# Notes on a minibinder for bacterial methylenetetrahydrofolate reductase

The target is a bacterial methylenetetrahydrofolate reductase, an enzyme of folate metabolism. Every structure and effect on binding described here is a computed estimate, not a measurement.

Target sequence: MVARLNSGQDLGGSPIGTAAAFSIGVGANPVAVDPERERSRFRWKVEAGAEWAITQPVFDAEALFRFLDFAEPFGIPVLAGIWPLRSLRNAEFMAHEVPGVFVPPAILARMGRWTAAEDQVKEGLAIAQELVAAVRPRVKGLQIAAPLGQVDLLEDLLGAAKGGA

Starting design: SDIEEAIEKAKSLARRYALEKDDDDNAEVRLIVYTPNPDDDGKLIAPTYRLDKDGNVVLIGEHEVDPDNEEYKNSVFLTLFFSS

Predicted structure:
């Protein structure tokens, strides 16, 4: 995913151009199927002028940390994408239908403990809050998401992003 | 509409977060909404907003995307850049 706003455009799935400074943002995938190809592409994006990166949605903090160790020498900020899961079905969709996203079996198992929709939403939010807490010390930002009908989830995630302090 | 209400709620949250950060925190907050493109079925339009230095929400760009995940059609994103 690549932000296009330094040319006046923003690219799909990777938000956010900025009018300020024509900054170039790119996408990154800590769990790419071909890790060497992804790392080579990331290097090339930075050499081409990328000034920050946003990851595909993170459900495995350790995979993100390994990617951050690789990315650290390049000196650009890396932001983690955080998507709260809304249901077991949503988690299965993210795991099986969305390219570039890995949902660990343990997370699928946690979502599967519940049958009531509201319990599944609560579990998905708890997982997202745990991920924010785990990754916040290592990242230079977050991209958090919510369904249009559930924008209040952003507020709970913003609380965790402020350090839960 | 539901979309407009969600955007306004997200703008309010972004403004509140920006106002409550620490003095040394120059975090930039951006809001992205992926909505269906009325002129091209299966595509999304993603207006992007940021807060200016006075806390105003400013449209800074818009683009058309071909999403890999249809969940984008019903989602709003906030992007937070932490200071330092």
């Amino acid at each position: 995913m690549v932000a296009r706003l330094n040319s006046g455009q923003d690219l799909g799935g990777s938000p956010i151009g900025t009018a300020a400074a024509f900054s170039i943002g790119v996408g990154a995938n800590p769990v790419a199927v071909d890790p060497e190809r992804e790392r080579s592409r990331f290097r090339w994006k930075v050499e081409a002028g990328a000034e920050w990166a946003i990851t595909q949605p993170v459900f495995d903090a350790e995979a993100l940390f390994r990617f951050l160790d690789f990315a650290e020498p390049f000196g650009i900020p890396v932001l983690a994408g955080i998507w709260p899961l809304r249901s077991l079905r949503n988690a299965e969709f993210m795991a099986h239908e969305v390219p570039g996203v890995f949902v660990p079996p343990a997370i699928l198992a946690r979502m599967g403990r519940w049958t009531a929709a509201e319990d599944q939403v609560k579990e998905g939010l708890a997982i997202a809050q745990e991920l924010v807490a785990a990754v916040r010390p290592r990242v230079k930002g977050l991209q958090i998401a919510a369904p249009l009908g559930q924008v209040d989830l952003l507020e709970d995630l913003l609380g965790a992003a402020k350090g839960g302090a | 509409s539901d979309i407009e209400e969600a955007i306004e709620k997200a703008k309010s949250l972004a403004r509140r977060y920006a106002l409550e950060k620490d003095d040394d925190d120059n975090a930039e907050v951006r809001l992205i909404v992926y909505t269906p493109n009325p002129d091209d079925d299966g595509k999304l339009i993603a207006p992007t907003y940021r807060l200016d230095k006075d806390g105003n929400v400013v449209l800074i760009g818009e683009h058309e995307v071909d999403p890999d995940n249809e969940e984008y059609k019903n989602s709003v994103f906030l992007t937070l850049f932490f200071s330092s």

The 84-residue binder lays its fourth strand alongside a target strand, with backbone hydrogen bonds to the target's Leu142, Ile144 and Ala146 and the flanking Lys140 and Leu148. Its first helix rests against the target helix running from Val151 to Lys162. A binder loop carrying Asn69, Glu71 and Tyr72 covers the target's Trp83. Edits always refer to binder residues.

Variant 1. The edits are arginine 30 to glutamine and valine 76 to alanine. Arg30, in the first strand, grazes the target's Ser23 and Trp52; Val76, in the fourth, hydrogen-bonds to the target's Ala146 and contacts Leu148. The variant is predicted to bind better and becomes the running best. Ala76 keeps only the backbone bond, while the binder shifts, bringing its Val33 against the target's Leu148 and its Asp25 into a salt bridge with Arg136. Smaller side chains may permit this reseating.

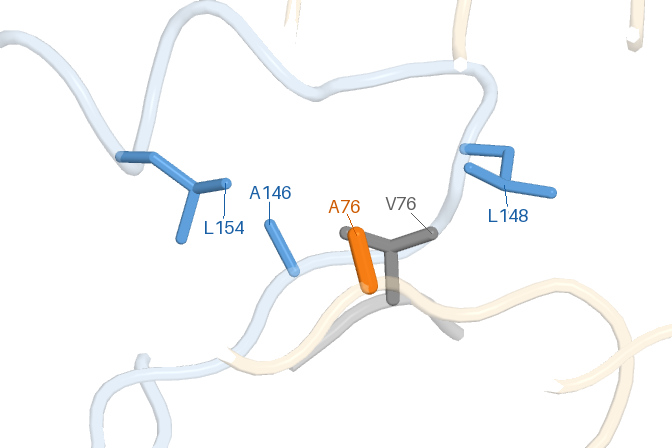
Valine 76 to alanine near target Ala146, Leu148 and Leu154, with the old side chain gray, the new one orange and target residues blue. Each close-up shows one of several predicted models, with close polar atoms joined by dashes; the text counts only contacts that most of the models share.

Variant 2. Isoleucine 7, lying against the target's Leu148, goes to valine, and valine 65, brushing the target's Gly13, to asparagine. The modelled interaction gets much weaker. Val7 hardly reaches Leu148, and Asn65 meets the target's Ser7. Lost hydrophobic cover may contribute, though it seems little for so large a drop.

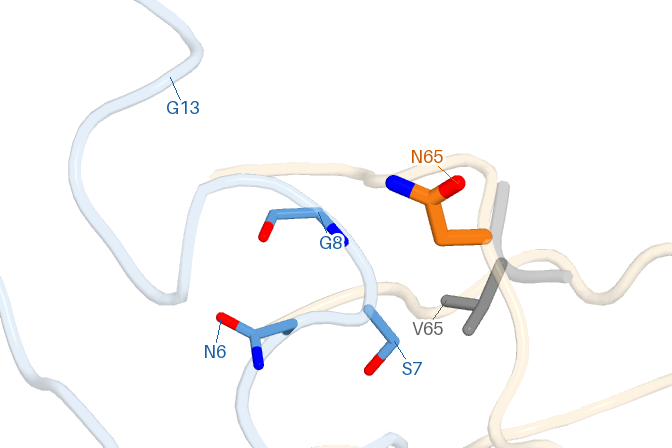
Valine 65 to asparagine, with target Asn6, Ser7, Gly8 and Gly13.

Variant 3. Glutamate 28 changes to aspartate, asparagine 69 to aspartate and alanine 76 to proline. Glu28 has no lasting target contact, Asn69 touches the target's Val98, and Ala76 pairs with its Ala146. Predicted binding is far worse, and the binder cannot be placed reliably. Proline, which lacks a backbone amide hydrogen, plausibly disrupts the strand pairing.

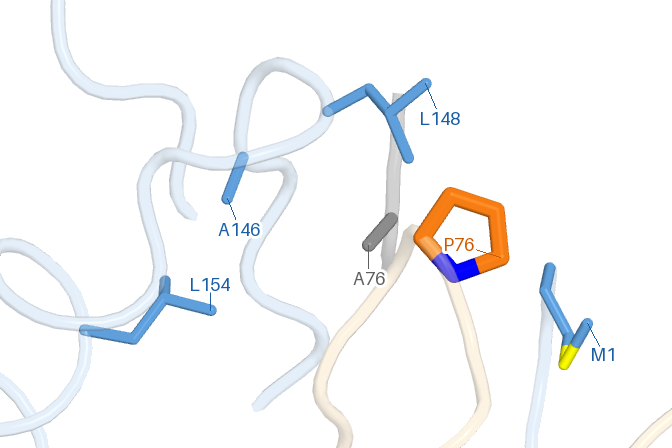
Alanine 76 to proline, with target Ala146, Leu148 and Leu154.

Variant 4. Isoleucine 7, on the target's Leu148, becomes leucine; phenylalanine 81, on the target's Trp52 and Leu79, becomes tyrosine. The pair is predicted to impair binding. The binder moves, Leu7 leaves the interface, and Tyr81 retains only Leu79. As in variant 2, replacing Ile7 loosens its hold on Leu148, a possible common cause.

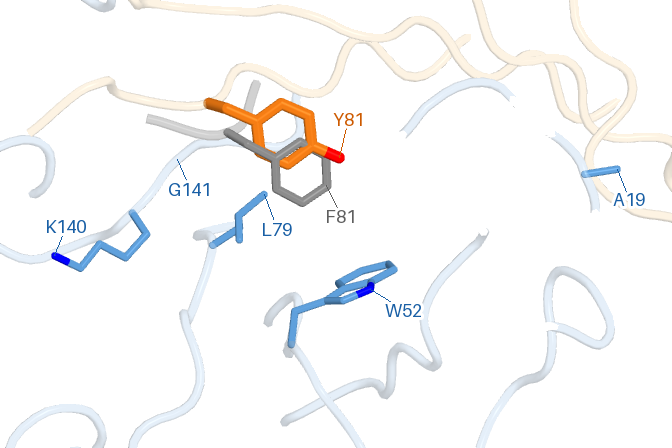
Phenylalanine 81 to tyrosine, with target Trp52, Leu79 and Lys140.

Variant 5. The edits are phenylalanine 81 to glutamine and phenylalanine 82 to tyrosine. Phe81 touches the target's Trp52 and Leu79, while Phe82 nestles among Arg136 and Val139 to Leu142. Predicted binding is about the same, so the running best stands. Gln81 gives up Trp52, and Tyr82 trades Val139 for hydrogen bonds to Arg136 and the target's Ala161 backbone. Gains and losses may cancel.

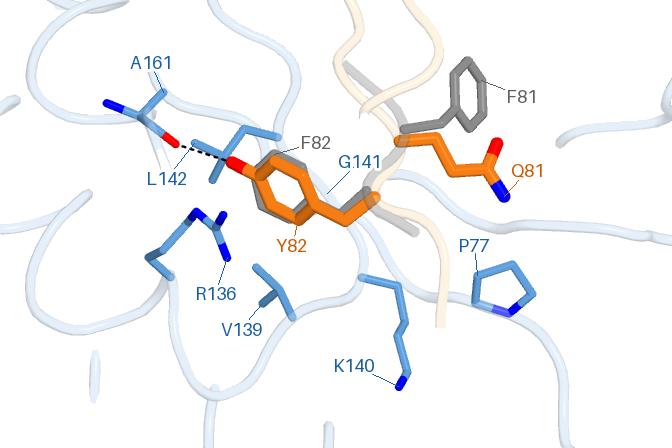
Phenylalanine 82 to tyrosine and phenylalanine 81 to glutamine, with target Arg136, Lys140, Leu142 and Ala161.

Variant 6. Glutamate 71 goes to aspartate and leucine 80 to alanine. Glu71 engages the target's Arg86, Asn90 and Phe93; Leu80 pairs with the target's Leu142 and contacts Leu158. This variant is predicted to bind far worse. Asp71 keeps both polar links but exchanges Phe93 for Trp83, and Ala80 no longer reaches Leu158. Reduced hydrophobic packing is the likely cost.

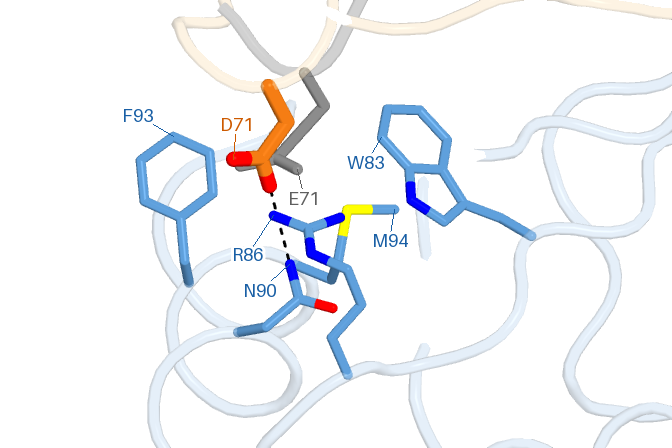
Glutamate 71 to aspartate, with target Trp83, Arg86, Asn90 and Phe93.

Variant 7. In the first helix, lysine 9 becomes leucine, leucine 13 aspartate and glutamate 20 valine. The original residues meet the target's Val151 and Asp152, Glu155, and Lys162 respectively. The modelled interaction weakens. The binder shifts and all these contacts disappear. Removing a positive charge and adding a negative one opposite an acidic helix probably pushes the helices apart.

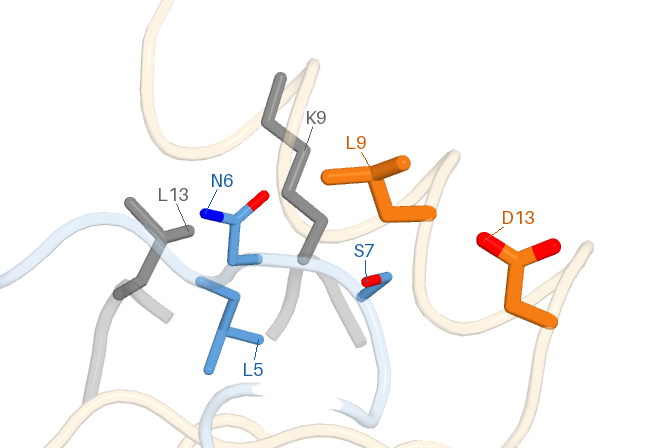
Lysine 9 to leucine and leucine 13 to aspartate, with the old binder laid onto the new pose, near target Leu5, Asn6 and Ser7.

Variant 8. Lysine 9, which touches the target's Val151 and forms a salt bridge with Asp152, goes to arginine; histidine 63, off the interface in the third strand, goes to glutamate. The edits are predicted to improve binding, and both are carried forward. Arg9 keeps Val151 but shows no salt bridge here, and Glu63 makes no steady target contact. The contacts do not explain the gain.

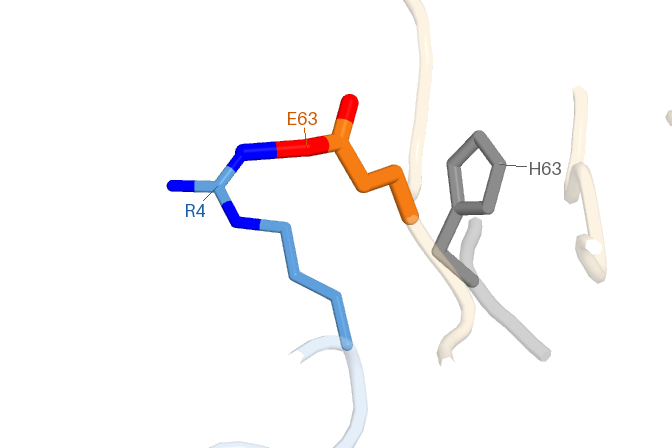
Histidine 63 to glutamate, with target Arg4.

Variant 9. Alanine 10, just reaching the target's Val151, becomes proline, and asparagine 69, against the target's Val98, becomes isoleucine. Predicted binding falls sharply. Pro10 rests on Val151, but Ile69 loses contact as the binder moves. A proline within the first helix probably distorts it.

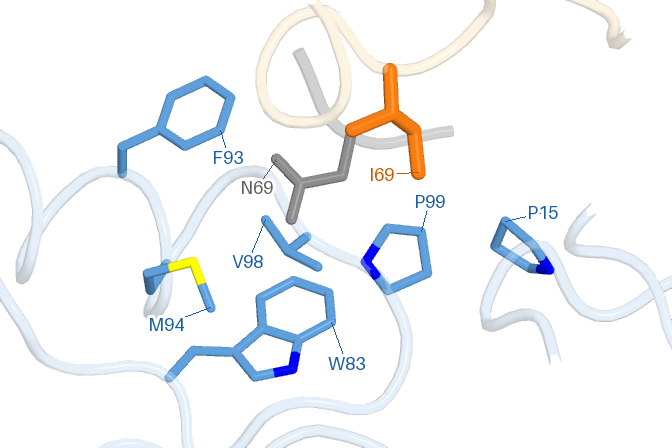
Asparagine 69 to isoleucine, with target Trp83, Phe93, Met94 and Val98.

Variant 10. The edits are glutamate 71 to threonine and leucine 78 to phenylalanine. Glu71 contacts the target's Trp83, Arg86, Asn90 and Phe93; Leu78 sits among the target's Ile144, Leu154 and Leu158. The variant is predicted to bind much worse. Thr71 retains only Trp83, and Phe78 stops packing against Ile144, though its backbone bond survives. Threonine may be too short and the ring too bulky.

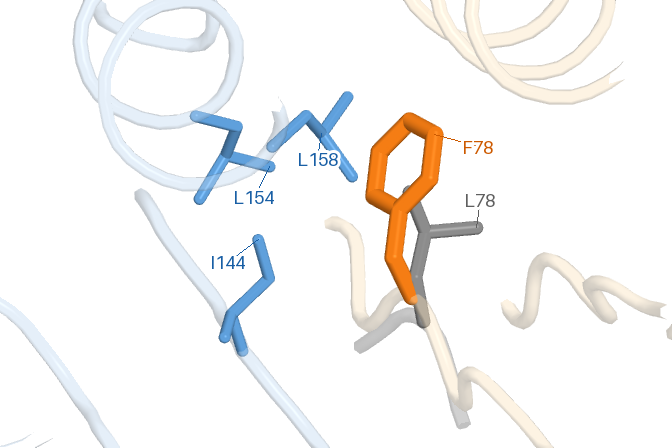
Leucine 78 to phenylalanine, with target Ile144, Leu154 and Leu158.

Variant 11. Arginine 16, salt-bridged to the target's Glu155, changes to histidine, and threonine 79, hydrogen-bonded to the target's Gln143, to valine. The modelled interaction is essentially unchanged, and neither edit is kept. His16 loses contact, while Val79 leans on Gln143 without the bond. Both polar links appear dispensable.

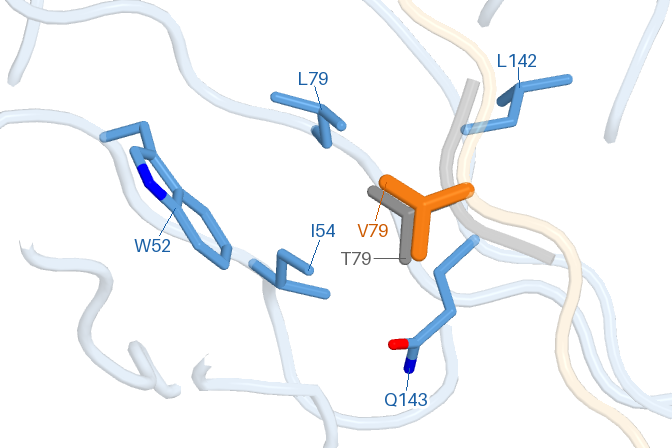
Threonine 79 to valine, with target Trp52, Ile54 and Gln143.

Variant 12. Tyrosine 72, on the target's Trp83, and leucine 78, among the target's Ile144, Leu154 and Leu158, each become phenylalanine. This is predicted to impair binding. Phe72 stays on Trp83, but Phe78 again loses its packing with Ile144 and the binder shifts. The repetition suggests that this hollow accommodates a ring poorly.

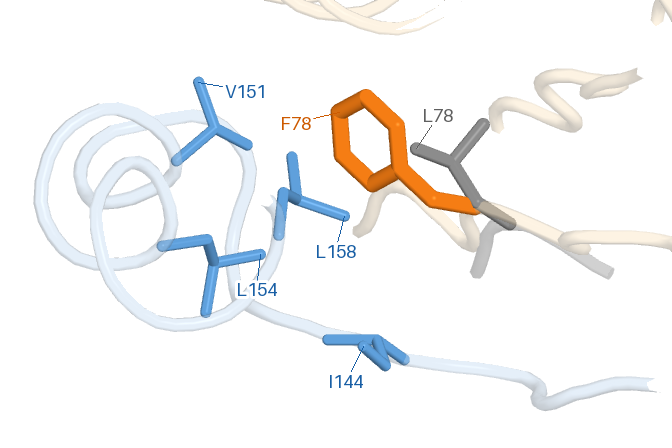
Leucine 78 to phenylalanine, with target Ile144, Val151, Leu154 and Leu158.

Variant 13. Arginine 9, against the target's Val151, goes to threonine; serine 75, skimming the target's Ala146 to Leu148, goes to asparagine. The modelled interaction gets far weaker. Thr9 still touches Val151, and Asn75 presses on Ala146 in a shifted pose. Crowding at the strand pairing or lost charge beside the acidic helix could be responsible.

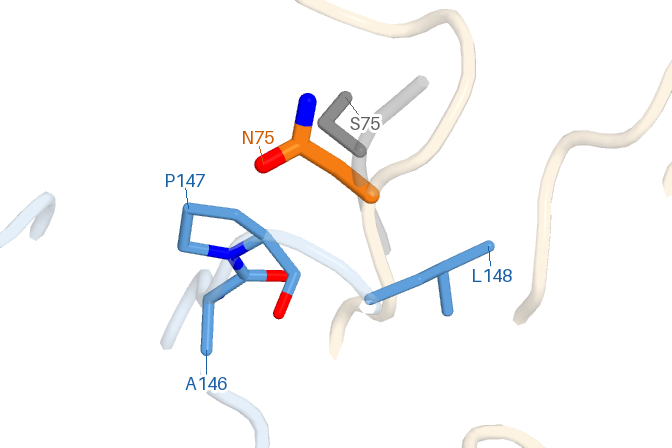
Serine 75 to asparagine, with target Ala146, Pro147 and Leu148.

Variant 14. Arginine 16, paired with the target's Glu155, becomes lysine, and leucine 59, away from the target in the third strand, becomes histidine. Predicted binding is much worse. Lys16 preserves the salt bridge and His59 stays off the interface, yet the binder moves. The contacts offer no explanation; His59 may disturb the binder's own fold.

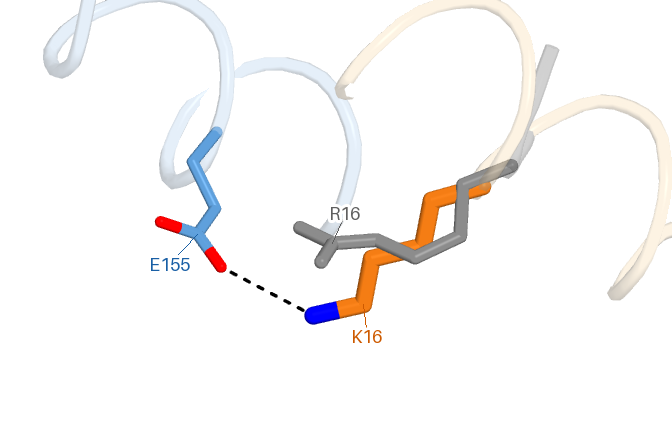
Arginine 16 to lysine, with target Glu155.

Variant 15. Isoleucine 32 goes to threonine, leucine 78 to isoleucine and serine 83 to lysine. Ile32 grazes the target's Gln143, Leu78 fills the hollow between the target's Ile144, Leu154 and Leu158, and Ser83 has no stable target contact. The variant is predicted to bind better and becomes the running best. Ile78 keeps all three partners, while Thr32 and Lys83 have none. Isoleucine's preference for strands may help, though no edit can be credited alone.

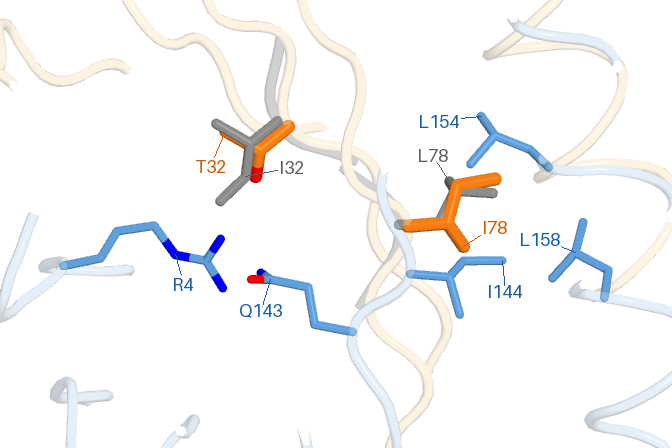
Leucine 78 to isoleucine and isoleucine 32 to threonine, with target Gln143, Ile144, Leu154 and Leu158.

Variant 16. Phenylalanine 77, against the target's Trp83, Gln143 and Ala145, changes to histidine; phenylalanine 82, among the target's Arg136 and Val139 to Leu142, changes to tryptophan. Predicted binding holds level, and the running best remains. Both new rings keep the old contacts, suggesting that these sites accept different aromatics.

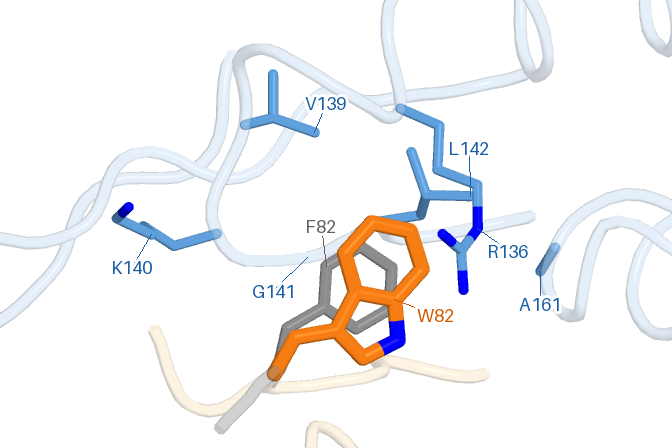
Phenylalanine 82 to tryptophan, with target Arg136, Val139, Lys140 and Leu142.

Variant 17. Tyrosine 17 becomes methionine, isoleucine 78 tyrosine and phenylalanine 81 tyrosine. Tyr17 touches the target's Leu158 and Lys162, Ile78 its Ile144, Leu154 and Leu158, and Phe81 its Trp52 and Leu79. The edits are predicted to impair binding severely. Met17 loses Lys162, Tyr78 packs against Leu154 alone, and Tyr81 moves to the target's Pro77 and Lys140. A ring at 78 is again a likely contributor.

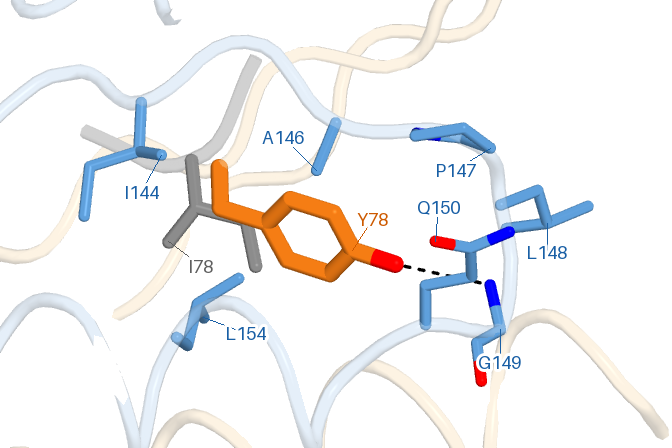
Isoleucine 78 to tyrosine, with target Ile144, Ala146 and Leu154.

Variant 18. The edits are glutamate 71 to leucine and phenylalanine 82 to tryptophan. Glu71 engages the target's Trp83, Arg86, Asn90 and Phe93, and Phe82 its site beside Arg136. The modelled interaction is about as strong as before, so neither is adopted. Trp82 keeps the same partners. In a shifted pose, Leu71 lies against the target's Trp83, Phe93, Met94 and Val98, apparently replacing polar bonds with hydrophobic contact.

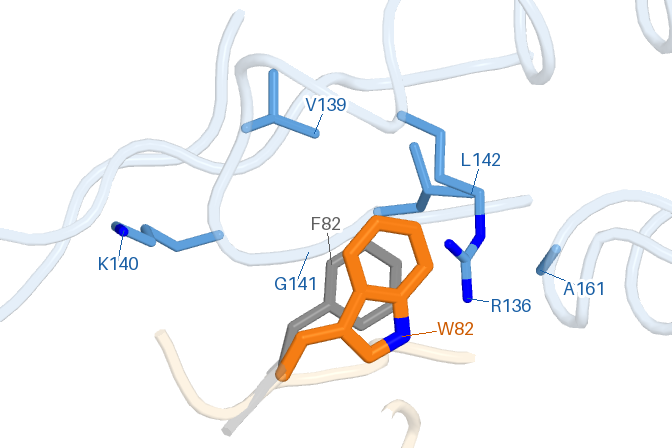
Phenylalanine 82 to tryptophan, with target Arg136, Lys140, Gly141 and Leu142.

The overall best is variant 15, which also carries the edits of variants 1 and 8 and is predicted to bind far better than the starting design. In its confidently modelled interface, the binder's Arg9 forms salt bridges with the target's Asp152 and Glu155.

Final design: SDIEEAIERAKSLARRYALEKDDDDNAEVQLTVYTPNPDDDGKLIAPTYRLDKDGNVVLIGEEEVDPDNEEYKNSAFITLFFKS

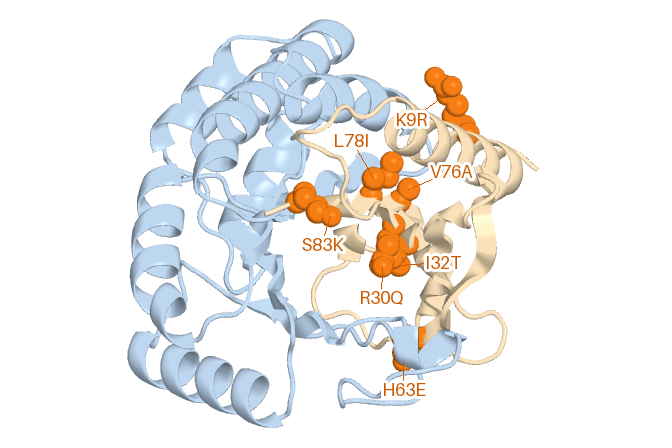
The final complex, with the target pale blue, the binder pale orange and side chains that differ from the start as orange spheres.

Although every edit was tested alongside others, the predictions favor a binder that pairs its backbone with target residues 140 to 148, with small side chains at binder positions 75 and 76. They favor isoleucine at 78 in the target's Ile144, Leu154 and Leu158 hollow, leucine at 80 against Leu158, and aromatic rings at 77 and 82. Position 71 suits a side chain that reaches the target's Phe93, whether glutamate or leucine. On the binder's first helix, they favor Ile7 against the target's Leu148 and arginine at 9 facing Asp152 and Glu155. They disfavor rings at 78, shortened side chains at 71 or 80, aspartate opposite the acidic helix, and proline in the first helix or pairing strand.